Arginine defines this site on 30S ribosomal protein S15 from Planctomycetia. It recurs along the helices and into the tail, giving a strongly positive surface interrupted by a few aliphatic side chains. The binder was a helical minibinder of 94 residues. All structures and outcomes here were computed, and none has been tested at the bench.

Target sequence: MTLWKPVRLRWCSQADVLTAFQIVGREIRNKCRRFDGEGLSQADASELAGRIREQRELVRQLIDSRDGRRVRHLLKLNRKLRRRLLELAEKNGLEGTVLRSK

Starting binder: DKDEKDLEELKKAAQDKDASPKDVKKNVKKFKKLAKKFHKDGILTKEEDKDAQFAGKELEKAADEGEAEDAEEELAMALKLIEIMIQRLKLLKQ

Predicted starting complex, target first:
Amino acid sequence: MTLWKPVRLRWCSQADVLTAFQIVGREIRNKCRRFDGEGLSQADASELAGRIREQRELVRQLIDSRDGRRVRHLLKLNRKLRRRLLELAEKNGLEGTVLRSK
Amino acid sequence: DKDEKDLEELKKAAQDKDASPKDVKKNVKKFKKLAKKFHKDGILTKEEDKDAQFAGKELEKAADEGEAEDAEEELAMALKLIEIMIQRLKLLKQ
């Protein structure tokens, strides 16, 4: 396992990390809703997969906290967004493996 | 002592990037069983056991799909829980 260096987030509080998680989640949901109606390109799918990975990275910074329930909840939310993206990709005939390779 | 040895082996195995999917699933199942046992024995809370079962389930899925990188955060969660179990076992021996 390779840990991401968290230089860009080392000044962030736990509250800042949670806020960033929520903002990224809202962006992903809004784009998924739009693409559900307009169609999803390979490039847009790859971009969304990257945003989902970034959201997971935010949770990574909380794993050493004592709040395991929150971490589990946030990971479940992130996985739900990933599943939504995979469903959209399948609907549009895209390769699911591109979403996993990031 | 046996549980501690098992946990140390699981910790080492979880850091093996070349482990086969079959070996990963075997180790994850052992991790999930130990977490459940530790909850029954009062060493882990119910929520900590739920964390272990969640992390284990996602690690098994990643192994089945050949995408170990898709569950790096769940692996980190599992490693933390293994360390917690080891530390709590050591405290009980005092």

The starting model used binder helices 3 and 4 and the loop between them. From helix 3, E47, D51 and E58 formed salt bridges with target R69, R72 and R79, while F54 lay against target R72, L75 and K76. In the loop, binder D70 paired with target R82 and R100. From helix 4, E73 and E74 paired with target R56 and R79, A76 and M77 touched target I63 and V71, and K80 hydrogen bonded to the target backbone from I63 to S65. Each variant was compared with the best design up to that point, called the parent sequence.

E65W ranked about the same as the starting design. Neither the glutamate nor the tryptophan at this helix 3 position held a steady contact with the target, so the large ring apparently had nothing to bury itself against. Binder K80 lost its hydrogen bond to the backbone of target D64 at no evident cost. The edit was not kept.

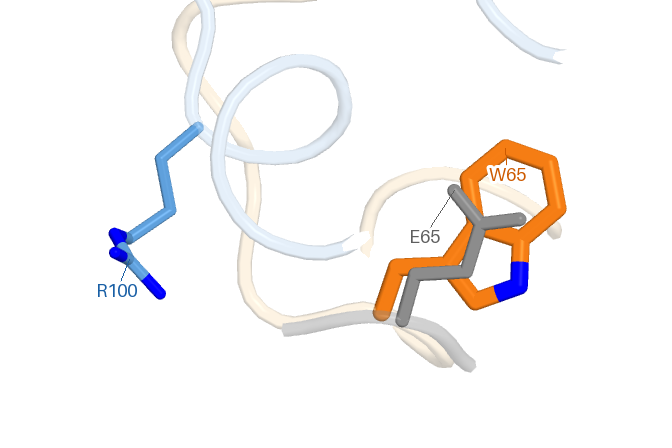
E65W near target R100, with the old side chain in gray, the new one in orange and the target in blue. These views use one predicted model apiece and draw its polar contacts as dashes; the text counts only contacts that most of the models share.

E69F was predicted to strengthen binding by a large margin. The loop glutamate had made no lasting contact, whereas the phenylalanine packed against target R79. Arginine offers a flat guanidinium group and a run of methylenes, both good partners for an aromatic ring, which may explain the gain. The loop's other contacts shifted too: the backbone of binder A68 gained a hydrogen bond to target R82, while E67 left target R100 and D70 lost its salt bridge with R82. This variant became the parent sequence.

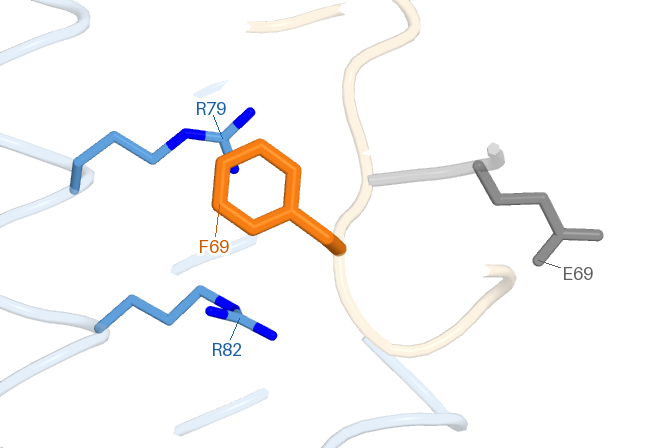
E69F with target R79 and R82, the old binder superimposed on the new pose.

D70Y ranked worse. In the parent sequence, this loop aspartate formed a salt bridge with target R53 and a backbone hydrogen bond to R79. Tyrosine retained the latter, lay against target R82, L99 and R100, and hydrogen bonded to the L99 backbone, while binder E67 picked up R82. However, the R53 salt bridge disappeared, along with both contacts that F69 and A68 had just gained. The new packing probably did not repay that disruption, and D70 stayed.

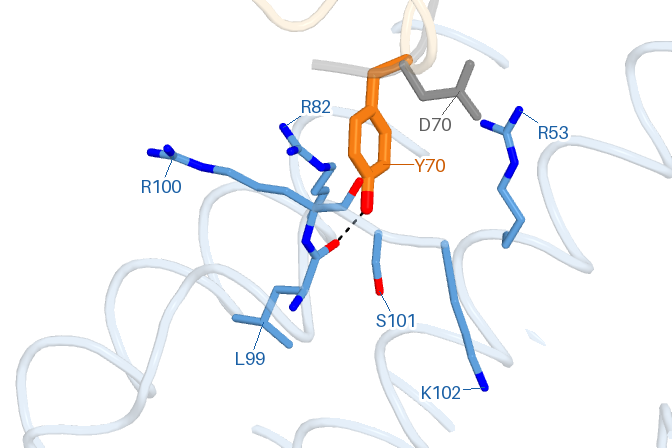
D70Y among target R53, R82 and L99 through K102.

With M77E, predicted affinity was far lower. The methionine on helix 4 had rested on target I63 and V71, and with glutamate the complex could no longer be placed reliably. An acid might seem a natural match for so basic a target, but this patch is nonpolar, and burying a carboxylate there would probably cost much of its hydration with little in return. Methionine was retained.

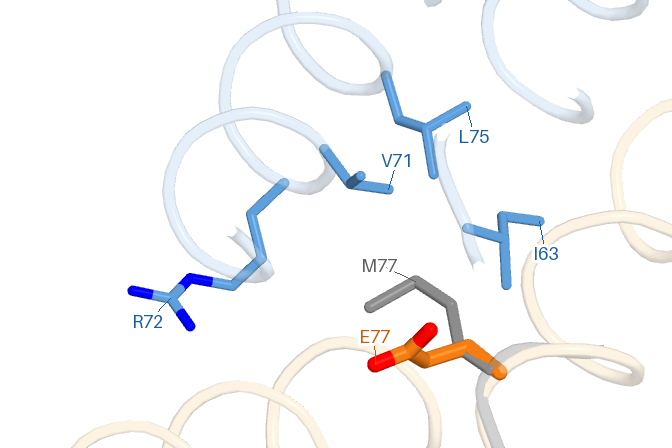
M77E beside target I63, V71, R72 and L75, with the variant overlaid on the earlier pose.

A68D was superior by the score. Alanine at this loop position had contributed only its backbone hydrogen bond to target R82. Aspartate preserved that bond and added packing and a salt bridge with target R100. A short acid seems well suited to a loop that passes between arginines. The edit joined E69F in the parent sequence.

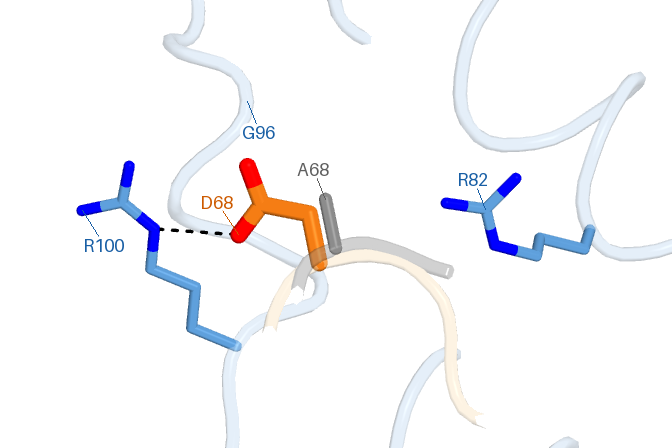
A68D with target R82, G96 and R100.

D23N left the ranking essentially unchanged. The position lies on binder helix 2, away from the interface, and neither side chain engaged the target. Removing a distant negative charge seemed to matter little, and the edit was not carried forward.

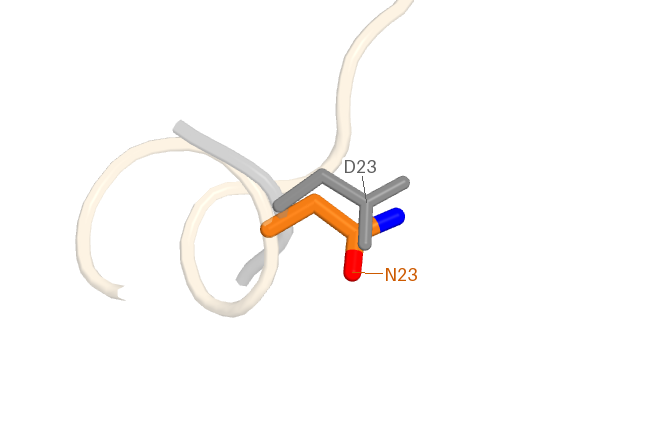
D23N, with no target residue near enough to be shown.

E73K was predicted to weaken binding severely. On helix 4, the glutamate had bridged target R53 and R56 while also packing against R56, R60, I63 and L75. The lysine variant yielded no trustworthy binding pose. Reversing the charge would replace attraction with repulsion in the middle of an arginine cluster, a likely cause of the drop. E73 remained.

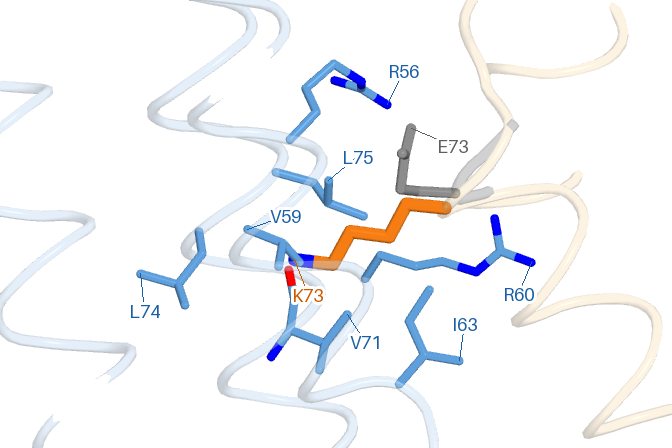
E73K overlaid on the earlier pose, with target residues including R56, R60, I63 and L75.

E72R ranked better. The binder's glutamate, next door on helix 4, had only grazed target R53, whereas arginine packed against it despite the like charges. Binder E67 also gained contact with target K102, and E73 lost its contact with L75. Guanidinium groups can stack on each other, especially with acids nearby to offset the charge, so the packing may have outweighed the repulsion. The edit was added to the parent sequence.

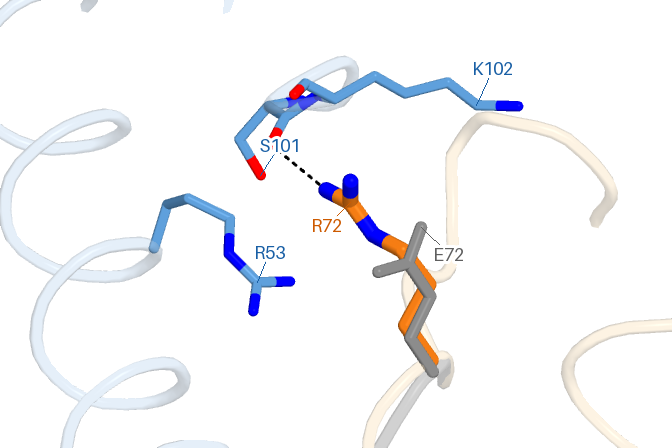
E72R with target R53, S101 and K102.

E67K made no appreciable difference to predicted affinity. The loop glutamate had packed on target K102, and the lysine only brushed L99, R100 and S101. Meanwhile, binder F69 gained contact with target R82, and D70 with S101, perhaps compensating for the loss. The parent sequence kept E67.

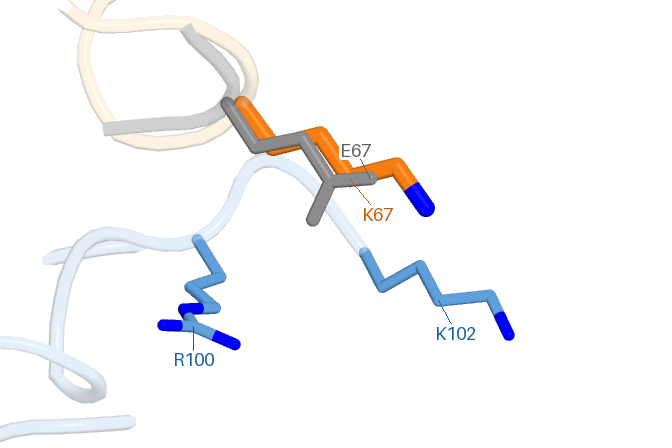
E67K near target R100 and K102.

D68F was inferior by the score. In the current parent sequence, the aspartate hydrogen bonded through its backbone to target R82 and lay against L99. Phenylalanine held no steady contact at all. Farther away, binder K80 lost its bond to the backbone of target S65, and binder R88 came close to the like charge of target R66. Since even alanine had supported the R82 bond, the bulky ring may have disturbed how the loop sat. The edit was dropped.

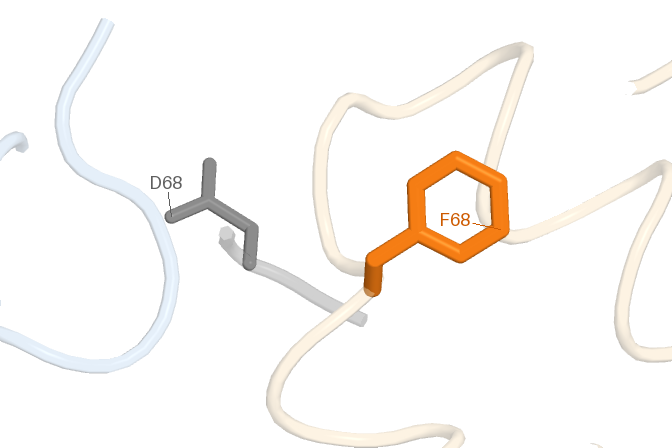
D68F with the old binder superimposed on the new pose and no target residue within drawing range.

For R72L, predicted affinity was lower. Where the binder's arginine had packed on target R53, leucine made only glancing contact with R53 and R60. Binder E73 regained target L75, but E67 lost K102, and D70 lost a backbone hydrogen bond that it made to R56 in the parent sequence. Neither glutamate nor leucine had settled against R53, which suggests that arginine's reach and flat end counted for more than avoiding like charges. Arginine stayed.

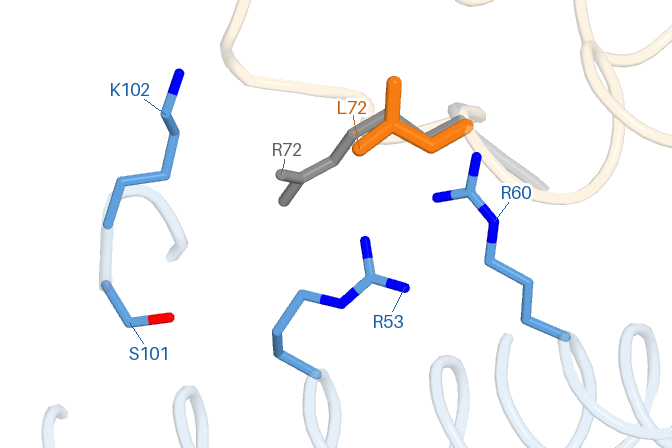
R72L with target R53, R60, S101 and K102.

F69M ranked worse. Methionine still packed on target R79, as phenylalanine had, although the backbone hydrogen bond from binder D70 to target R56 was lost. A flexible chain may cover the arginine less well, or steady the loop less, than a rigid ring. Phenylalanine, having outranked both glutamate and methionine here, was kept.

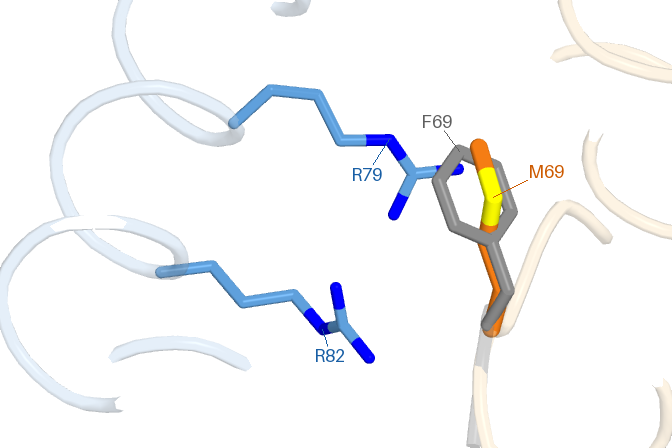
F69M beside target R79 and R82.

M77N was far inferior by the score. Asparagine scarcely reached target I63 and V71, on which methionine had packed, and the loop lost its contacts from E67 to target K102 and from D70 to R56. Because a neutral amide also fared badly, the earlier glutamate result was probably not about charge alone. Both replacements put a polar group where a long nonpolar side chain had been. M77 was left in place.

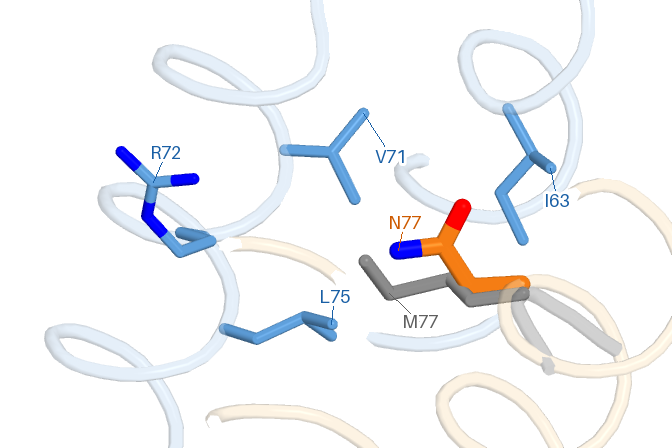
M77N with target I63, V71, R72 and L75.

D68M was predicted to weaken binding greatly. Methionine kept neither the aspartate's backbone bond to target R82 nor its packing on L99. Binder E67 and D70 formed salt bridges with R82 instead, but F69 came off target R79, A76 off R60 and E67 off K102, and binder R72 approached the positive charge of target R60. As with phenylalanine, a larger hydrophobic residue seemed to unsettle the loop, this time with wider effects. D68 was retained.

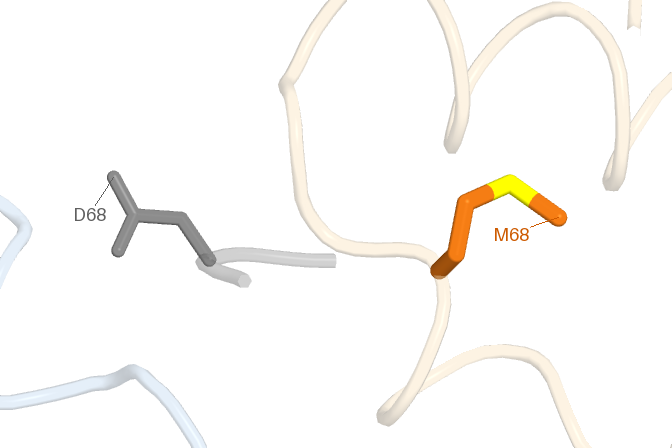
D68M with the old binder overlaid on the new pose and no target residue close enough to appear.

With E67D, the design ranked worse. Aspartate has the same charge as glutamate but is a methylene shorter, and it lost the contact with target K102 without finding another. Binder D68 gained packing on target R100, which evidently did not make up the difference. Reach may have mattered, and the parent sequence stood.

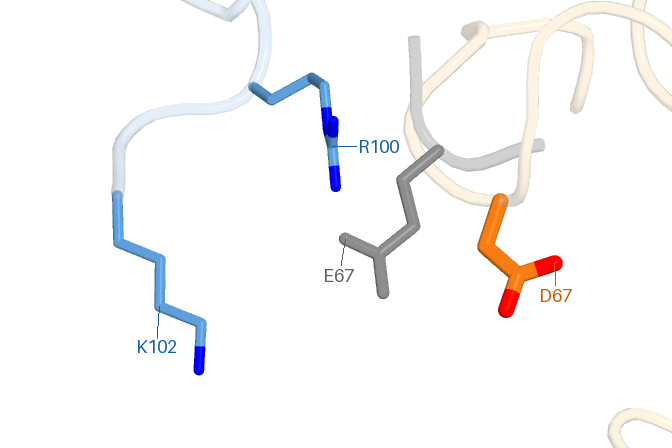
E67D near target R100 and K102.

E67R also gave a lower predicted affinity. Arginine gave up the packing on target K102 and only skimmed L99, while binder D70 lost its backbone bond to target R56. Neither charge nor length alone accounts for this position, since lysine was tolerated and both aspartate and arginine were not. The contacts leave that pattern partly unexplained. Glutamate was kept.

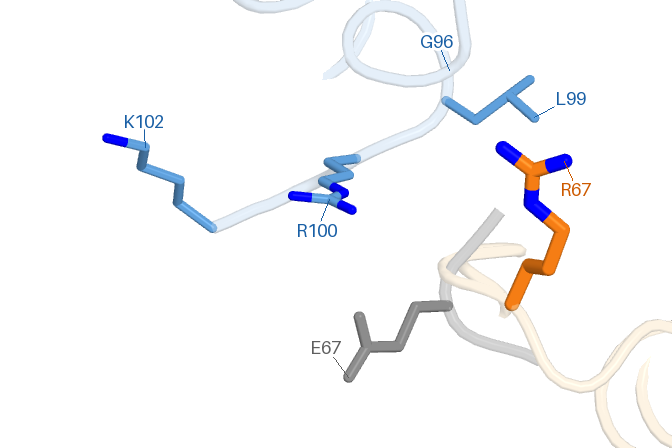
E67R with target G96, L99, R100 and K102.

The best design overall carried A68D+E69F+E72R. It ranked far better than the starting binder, and its interface was predicted with confidence.

Final binder: DKDEKDLEELKKAAQDKDASPKDVKKNVKKFKKLAKKFHKDGILTKEEDKDAQFAGKELEKAADEGEDFDAREELAMALKLIEIMIQRLKLLKQ

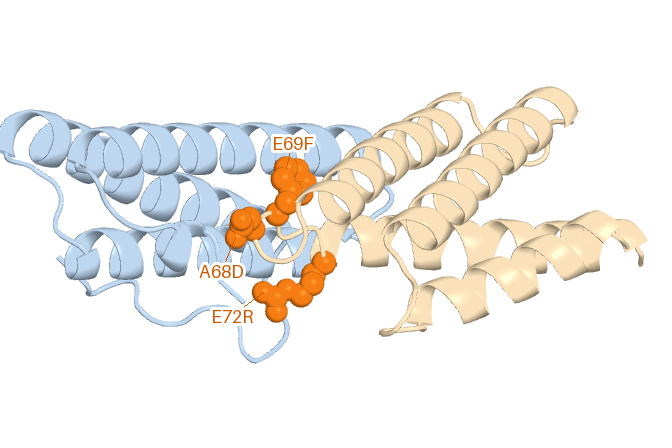
The whole final complex, with the target in pale blue, the binder in pale orange and the side chains that differ from the start as orange spheres.

For this target, the predictions favor a largely acidic binder face around a nonpolar anchor. On helix 4, that means a long hydrophobic side chain, M77, on target I63 and V71, and an acid, E73, between target R53 and R56. In the loop, they favor a short acid at 68, with its backbone bonded to target R82, an aromatic ring at 69 against R79, and aspartate at 70 paired with R53. Binder position 72 preferred arginine packed on target R53, and nothing tried at 67 improved on glutamate.

The final model also placed binder E47 and D51 on target R72, E58 and E74 on R79, F54 against L75 and its neighbors, and K80 on the backbone of I63 and S65, although no edits tested those roles. The predictions argue most strongly against polar residues at binder position 77, a positive charge at 73 and large hydrophobic side chains at 68. They also disfavor tyrosine at 70, and showed no benefit from the edits at positions that made no steady contact either before or after.